# Fitting an antibody to a charged helical surface

How can a binder pair with clustered charges while also covering the nonpolar side chains beside them? That was the problem posed by this site on an Arc family DNA-binding protein from Alphaproteobacteria. All structures here were modelled, so every effect on binding is a prediction, not a measurement.

Target: MTNDDLVQFKLLLPAALKLRVEAEANANRRSLSKEIVAVLEEKFPEPFTDDRLAALALEAAVALTKMANDTTRDQDERDIAVITLEKLRDDIRSGRTPAAAMRAYIESIQMKTSPQG

Starting antibody Fv: VH: EVQLQESGPSLVKPSQTLSLTCSVTGDSITRRKNSWIRKFPGNKLEYMGYISHNGEAYYHPSLKSRISITRDTSKNQHYLQLSSVTTEDTATYYCANFLGIYWGEGTLVTVSA VL: DIVLTQSPATLSVTPGDSVSLSCRASQSVGFLLHWYQQKSHESPRLLIKYANELASGIPSRFSGSGSGTDFTLSINSVETEDFGMYFCQQLFSPNRTFGGGTKLEIK

Numbering runs sequentially along each chain. Antibody residues are marked heavy or light, and unmarked residues belong to the target.

Initially, the heavy chain faced acidic D74, D76, E77 and D79, while the light chain covered the helical surface around I80, I83 and K87. Each variant was compared with the baseline, the best design up to that point.

## 1. Heavy N34W

Heavy N34, in CDR-H1, had no stable target contact. With tryptophan there, the modelled interface improved, and this variant became the baseline.

The new ring made no stable target contact either. However, heavy K33 switched a salt bridge from E77 to D76, and light F31 reached I83, suggesting an indirect effect on how the loops sat.

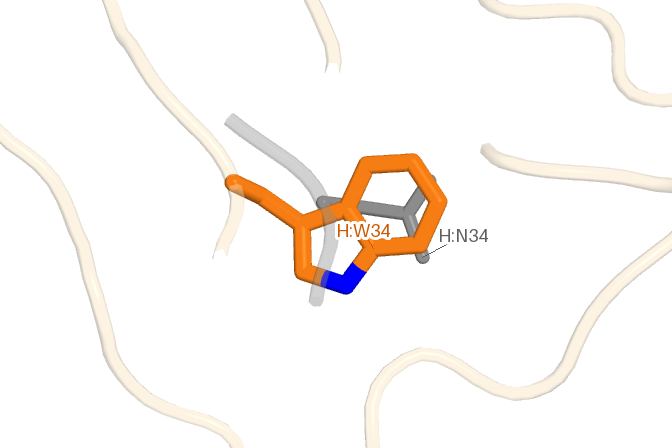
Heavy N34W, with no target residue close enough to draw; close-ups show old side chains in gray, new ones in orange and target residues in blue. Here and below, any dashes link polar atoms that lie close in one sampled model; the text counts only contacts that most of the models share.

## 2. Light F31R

Light F31, in CDR-L1, rested against I83, T84 and K87. The arginine variant was predicted to bind far worse.

No reliable pose emerged. Arginine probably suited this partly nonpolar patch poorly and brought positive charge near K87.

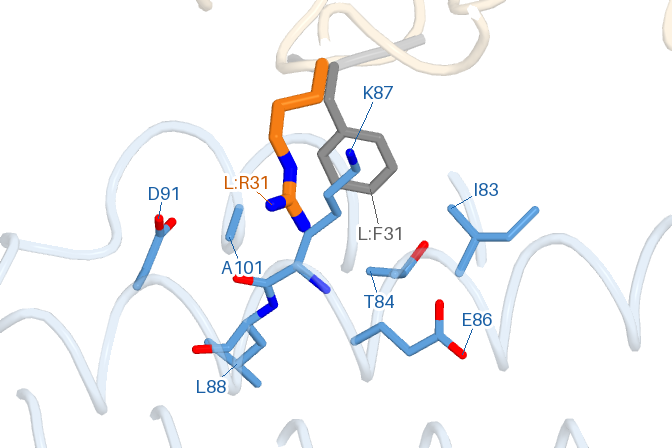
Light F31R overlaid on the earlier pose, near I83, T84 and K87.

## 3. Heavy R31Y and light F31Q

Heavy R31 hydrogen-bonded to Q75, including backbone to backbone, while light F31 covered I83, T84 and K87. Together, the mutations were predicted to impair binding severely.

The antibody could not be placed confidently. Glutamine may have been too polar to replace the ring, but the heavy mutation could also have contributed.

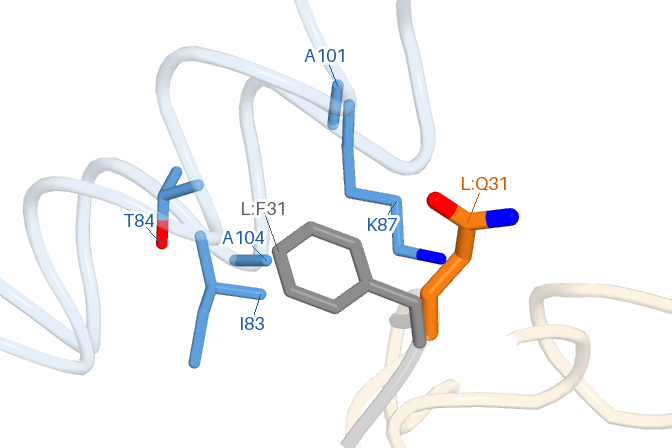
Light F31Q overlaid on the earlier pose, near I83, T84 and K87.

## 4. Heavy A57P and light Y50D

Heavy A57 had no lasting target contact. Light Y50, in CDR-L2, lay against I80 and I83 and hydrogen-bonded to K87 through a backbone atom. This variant was a much poorer predicted binder.

Its pose was uncertain. A small, charged aspartate would cover the isoleucines badly, although proline might also have distorted CDR-H2.

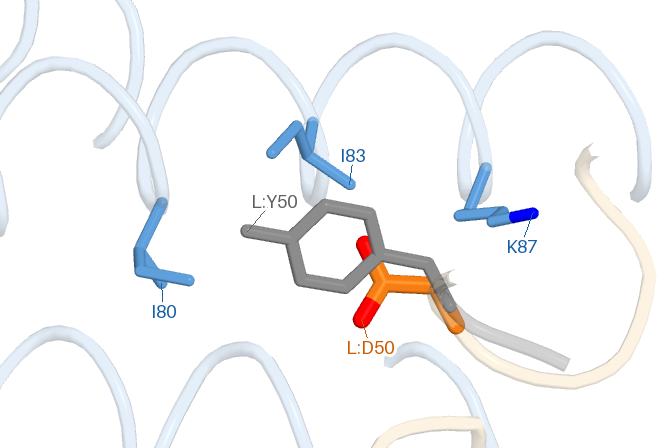
Light Y50D overlaid on the earlier pose, beside I80, I83 and K87.

## 5. Light G30T and light P94K

Light G30 only grazed A104, and light P94, in CDR-L3, leaned on K112. The predicted effect was positive, and both mutations entered the baseline.

The pose shifted, with light T30 packing against A100, R103 and A104 and light F31 reaching A100. Light K94 found no stable partner, and heavy-chain contacts with T113 and P115 disappeared. Threonine's added surface plausibly helped, though neither mutation was tested alone.

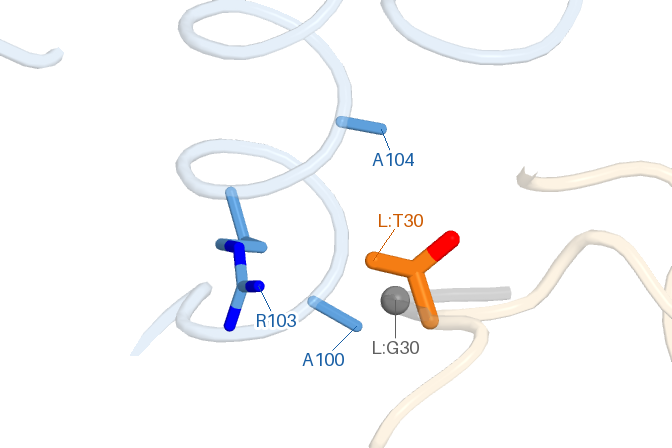
Light G30T with A100, R103 and A104.

## 6. Heavy K33Y

Heavy K33 formed salt bridges with D74 and D76, plus a backbone hydrogen bond to D76. The modelled interface deteriorated sharply with tyrosine.

No dependable pose remained. A neutral ring cannot form salt bridges, so this acidic cluster likely needed lysine's charge.

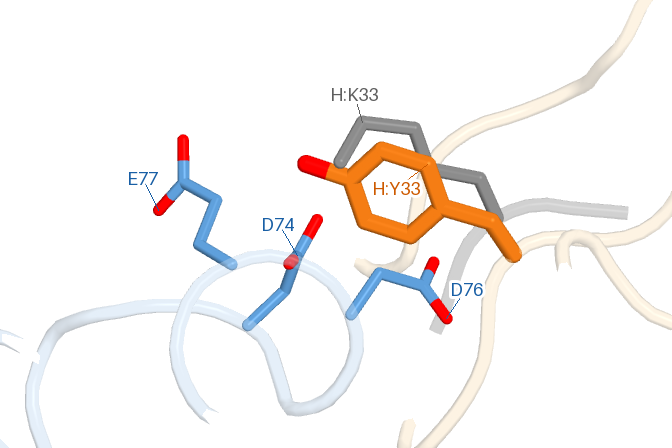
Heavy K33Y overlaid on the earlier pose, near D74, D76 and E77.

## 7. Heavy R32E and heavy L99F

Heavy R32 touched Q75 and formed salt bridges with D76 and D79. Heavy L99, in CDR-H3, sat against D76 and I80. The variant was predicted to bind much worse.

Its placement was unreliable. Glutamate would be repelled by the aspartates, and phenylalanine may have crowded the leucine's space.

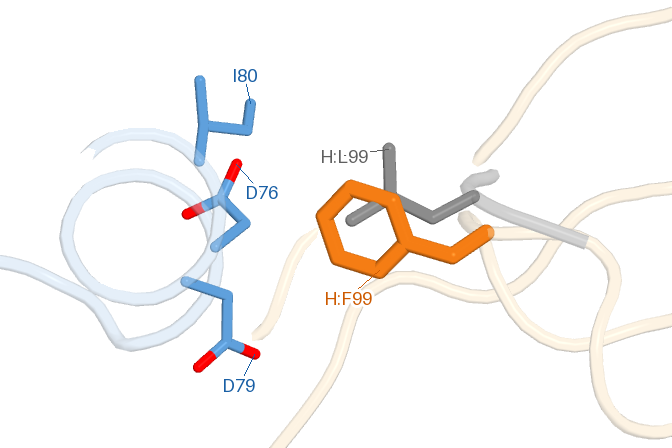
Heavy L99F with D76, D79 and I80.

## 8. Light L33F and light F92Y

Light L33 had no stable target contact, whereas light F92 lay against E107. Predicted binding was essentially unchanged, and neither mutation was kept.

Light Y92 preserved the packing and added a hydrogen bond to E107, while light F33 stayed out of contact. The bond may merely have replaced one with water.

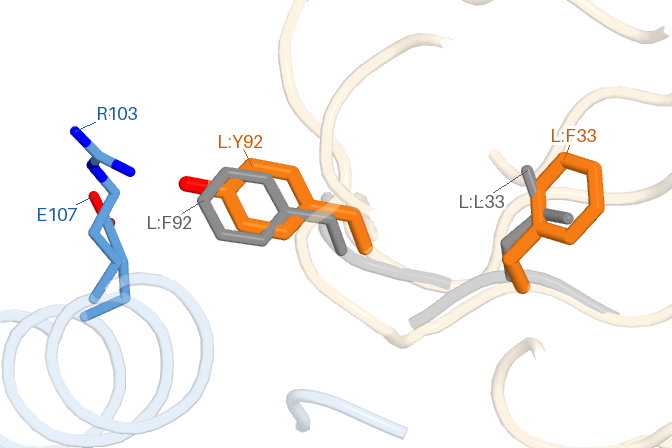
Light F92Y and light L33F, with R103 and E107.

## 9. Light N52T and light K94R

Light N52 hydrogen-bonded to K87, and light K94 lacked a steady partner. The predicted effect was negative.

Threonine kept the hydrogen bond and arginine reached M111, but heavy K33 lost its salt bridge with D76. That distant loss may have outweighed the added contact.

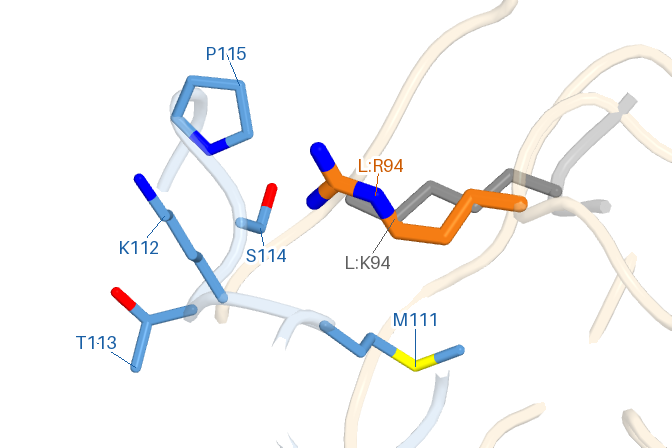
Light K94R beside target residues M111 through P115.

## 10. Light F31E and light E53Q

Light F31 now contacted I83, T84, K87, A100, A101 and A104. Light E53 touched I83 and formed a salt bridge with K87, despite lying near acidic E86. The pair made a far poorer predicted binder.

No trustworthy pose resulted. Putting charge on the largely nonpolar patch and removing the salt bridge could each have hurt.

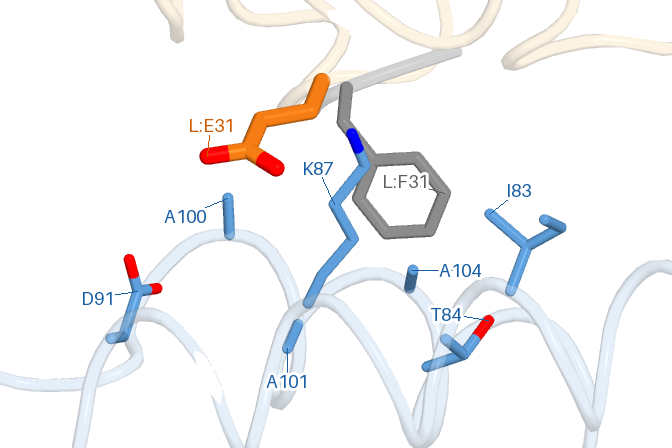
Light F31E overlaid on the earlier pose, near I83, K87, A100 and A104.

## 11. Heavy R31E and light F31M

Heavy R31 hydrogen-bonded to Q75, and light F31 occupied the patch between I83 and A104. These mutations were predicted to impair binding greatly.

The pose was unresolved. Flexible methionine may be no substitute for a flat ring, but adding glutamate near the acidic cluster was an equally plausible cause.

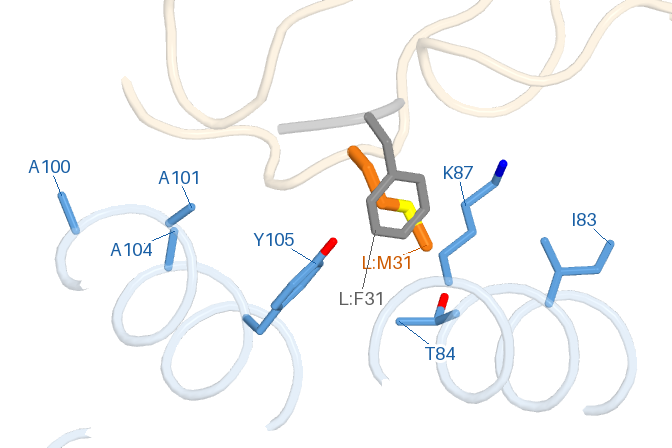
Light F31M with I83, T84, K87, A100 and A104.

## 12. Light S28R and light F31Y

Light S28 just brushed R103, while light F31 covered its patch around T84. The modelled interface deteriorated markedly.

Tyrosine retained most of the packing and hydrogen-bonded to T84. However, light R28 sat near the like-charged R103, and the salt bridge between heavy K33 and D76 disappeared. Repulsion could explain the result, so tyrosine's own effect remained unclear.

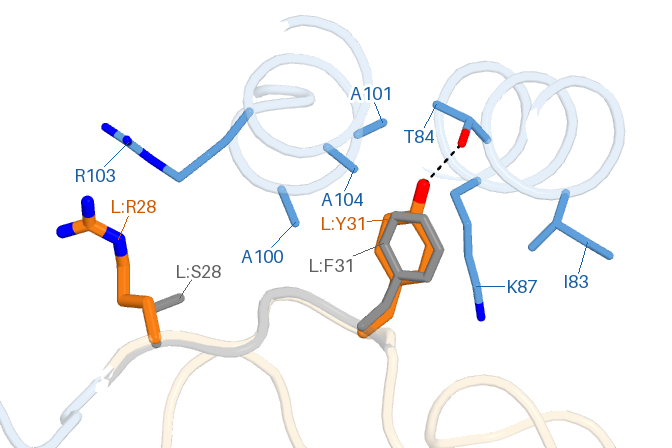
Light F31Y and light S28R near T84 and R103, with the old binder overlaid on the new pose.

## 13. Heavy I101L and light S28G

Heavy I101 had no stable target contact, and light S28 scarcely reached R103. This variant was a better predicted binder, and both mutations joined the baseline.

In the shifted pose, light G28 made a backbone-to-backbone hydrogen bond with M111. Light T30 left A100, R103 and A104 to pack against Y105 and I109 and pair its backbone with that of S108. Glycine perhaps allowed this close approach, although heavy L101, still out of contact, may have contributed indirectly.

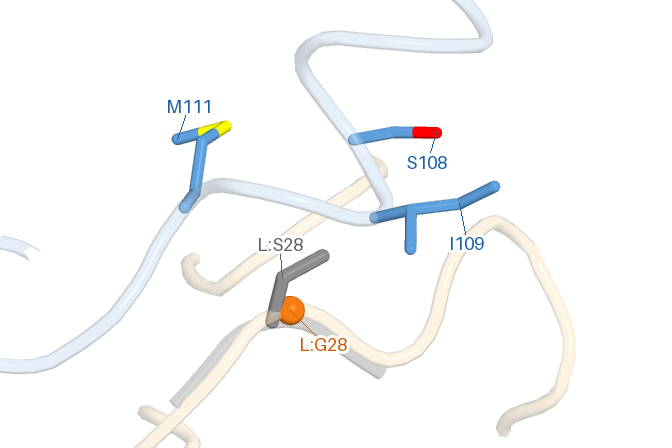
Light S28G near S108, I109 and M111, with the old binder overlaid on the new pose.

## 14. Heavy R31K and light G28A

Heavy R31 and light G28 made backbone-to-backbone hydrogen bonds with Q75 and M111, respectively. The variant was predicted to bind worse.

Heavy K31 kept its bond, but light A28 did not. The pose moved, taking light T30 from Y105, S108 and I109 back to A104. Even a methyl group may have obstructed the backbone pairing, though the lysine's share was unknown.

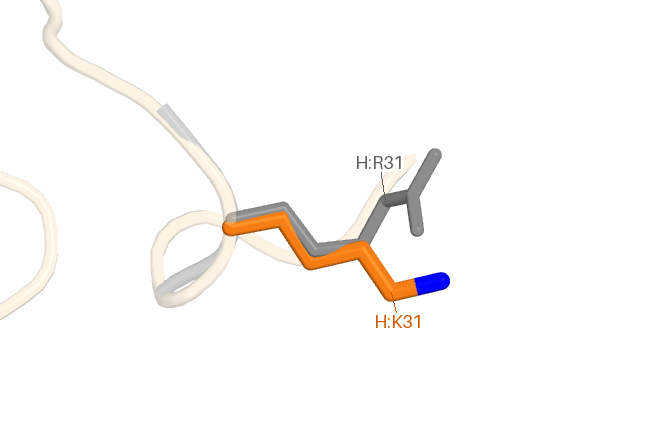
Heavy R31K, with the old binder overlaid on the new pose and no target residue close enough to draw.

## 15. Heavy R32Y and light G28S

Heavy R32 formed salt bridges with D76 and D79, while light G28 bonded to the M111 backbone. The predicted effect was strongly negative.

Tyrosine touched Q75 and D76 without replacing the salt bridges, and heavy K33 lost its own with D76. As the pose shifted, light S28 only skimmed R103, and light T30 lost S108 and I109. Both ends of the interface had probably suffered.

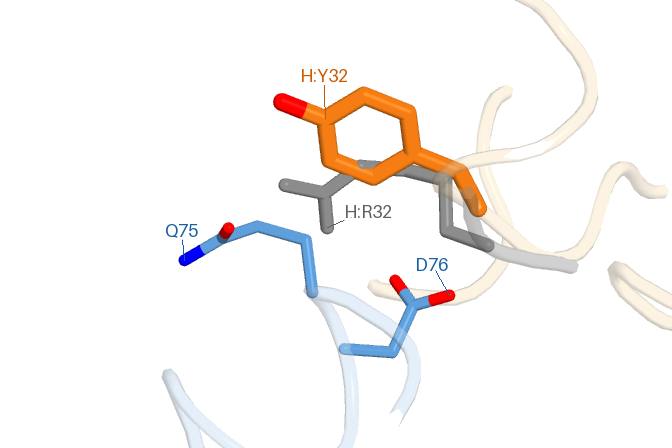
Heavy R32Y near Q75 and D76, with the old binder overlaid on the new pose.

## What this target wants

Variant 13 was the best overall, a far better predicted binder than the start, with a confidently modelled interface. It carried heavy N34W and I101L, and light S28G, G30T and P94K.

Final sequence: VH: EVQLQESGPSLVKPSQTLSLTCSVTGDSITRRKWSWIRKFPGNKLEYMGYISHNGEAYYHPSLKSRISITRDTSKNQHYLQLSSVTTEDTATYYCANFLGLYWGEGTLVTVSA VL: DIVLTQSPATLSVTPGDSVSLSCRASQGVTFLLHWYQQKSHESPRLLIKYANELASGIPSRFSGSGSGTDFTLSINSVETEDFGMYFCQQLFSKNRTFGGGTKLEIK

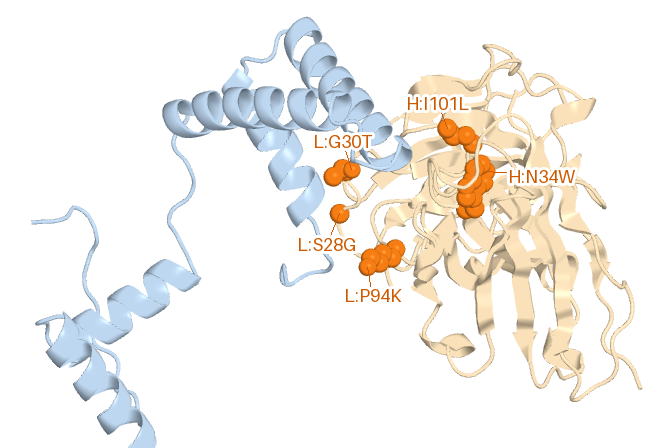
The final complex, with the target pale blue, the binder pale orange and side chains that differ from the start as orange spheres.

The predictions favored positive side chains at heavy R32 and K33, facing D74, D76 and D79, with tryptophan behind them at heavy 34. They favored nonpolar cover from heavy L99 and light Y50 around I80 and I83, and phenylalanine at light 31 against I83, T84 and K87. Light N52 and E53 supplied polar partners for K87, while light G28 and T30 brought their backbones against M111 and S108.

The models argued against neutralizing or reversing the heavy chain's interface charges, replacing light F31 or Y50 with charged residues, and adding a side chain at light 28. Much of this evidence came from paired mutations, so the single changes at heavy 33, heavy 34 and light 31 gave the clearest guidance.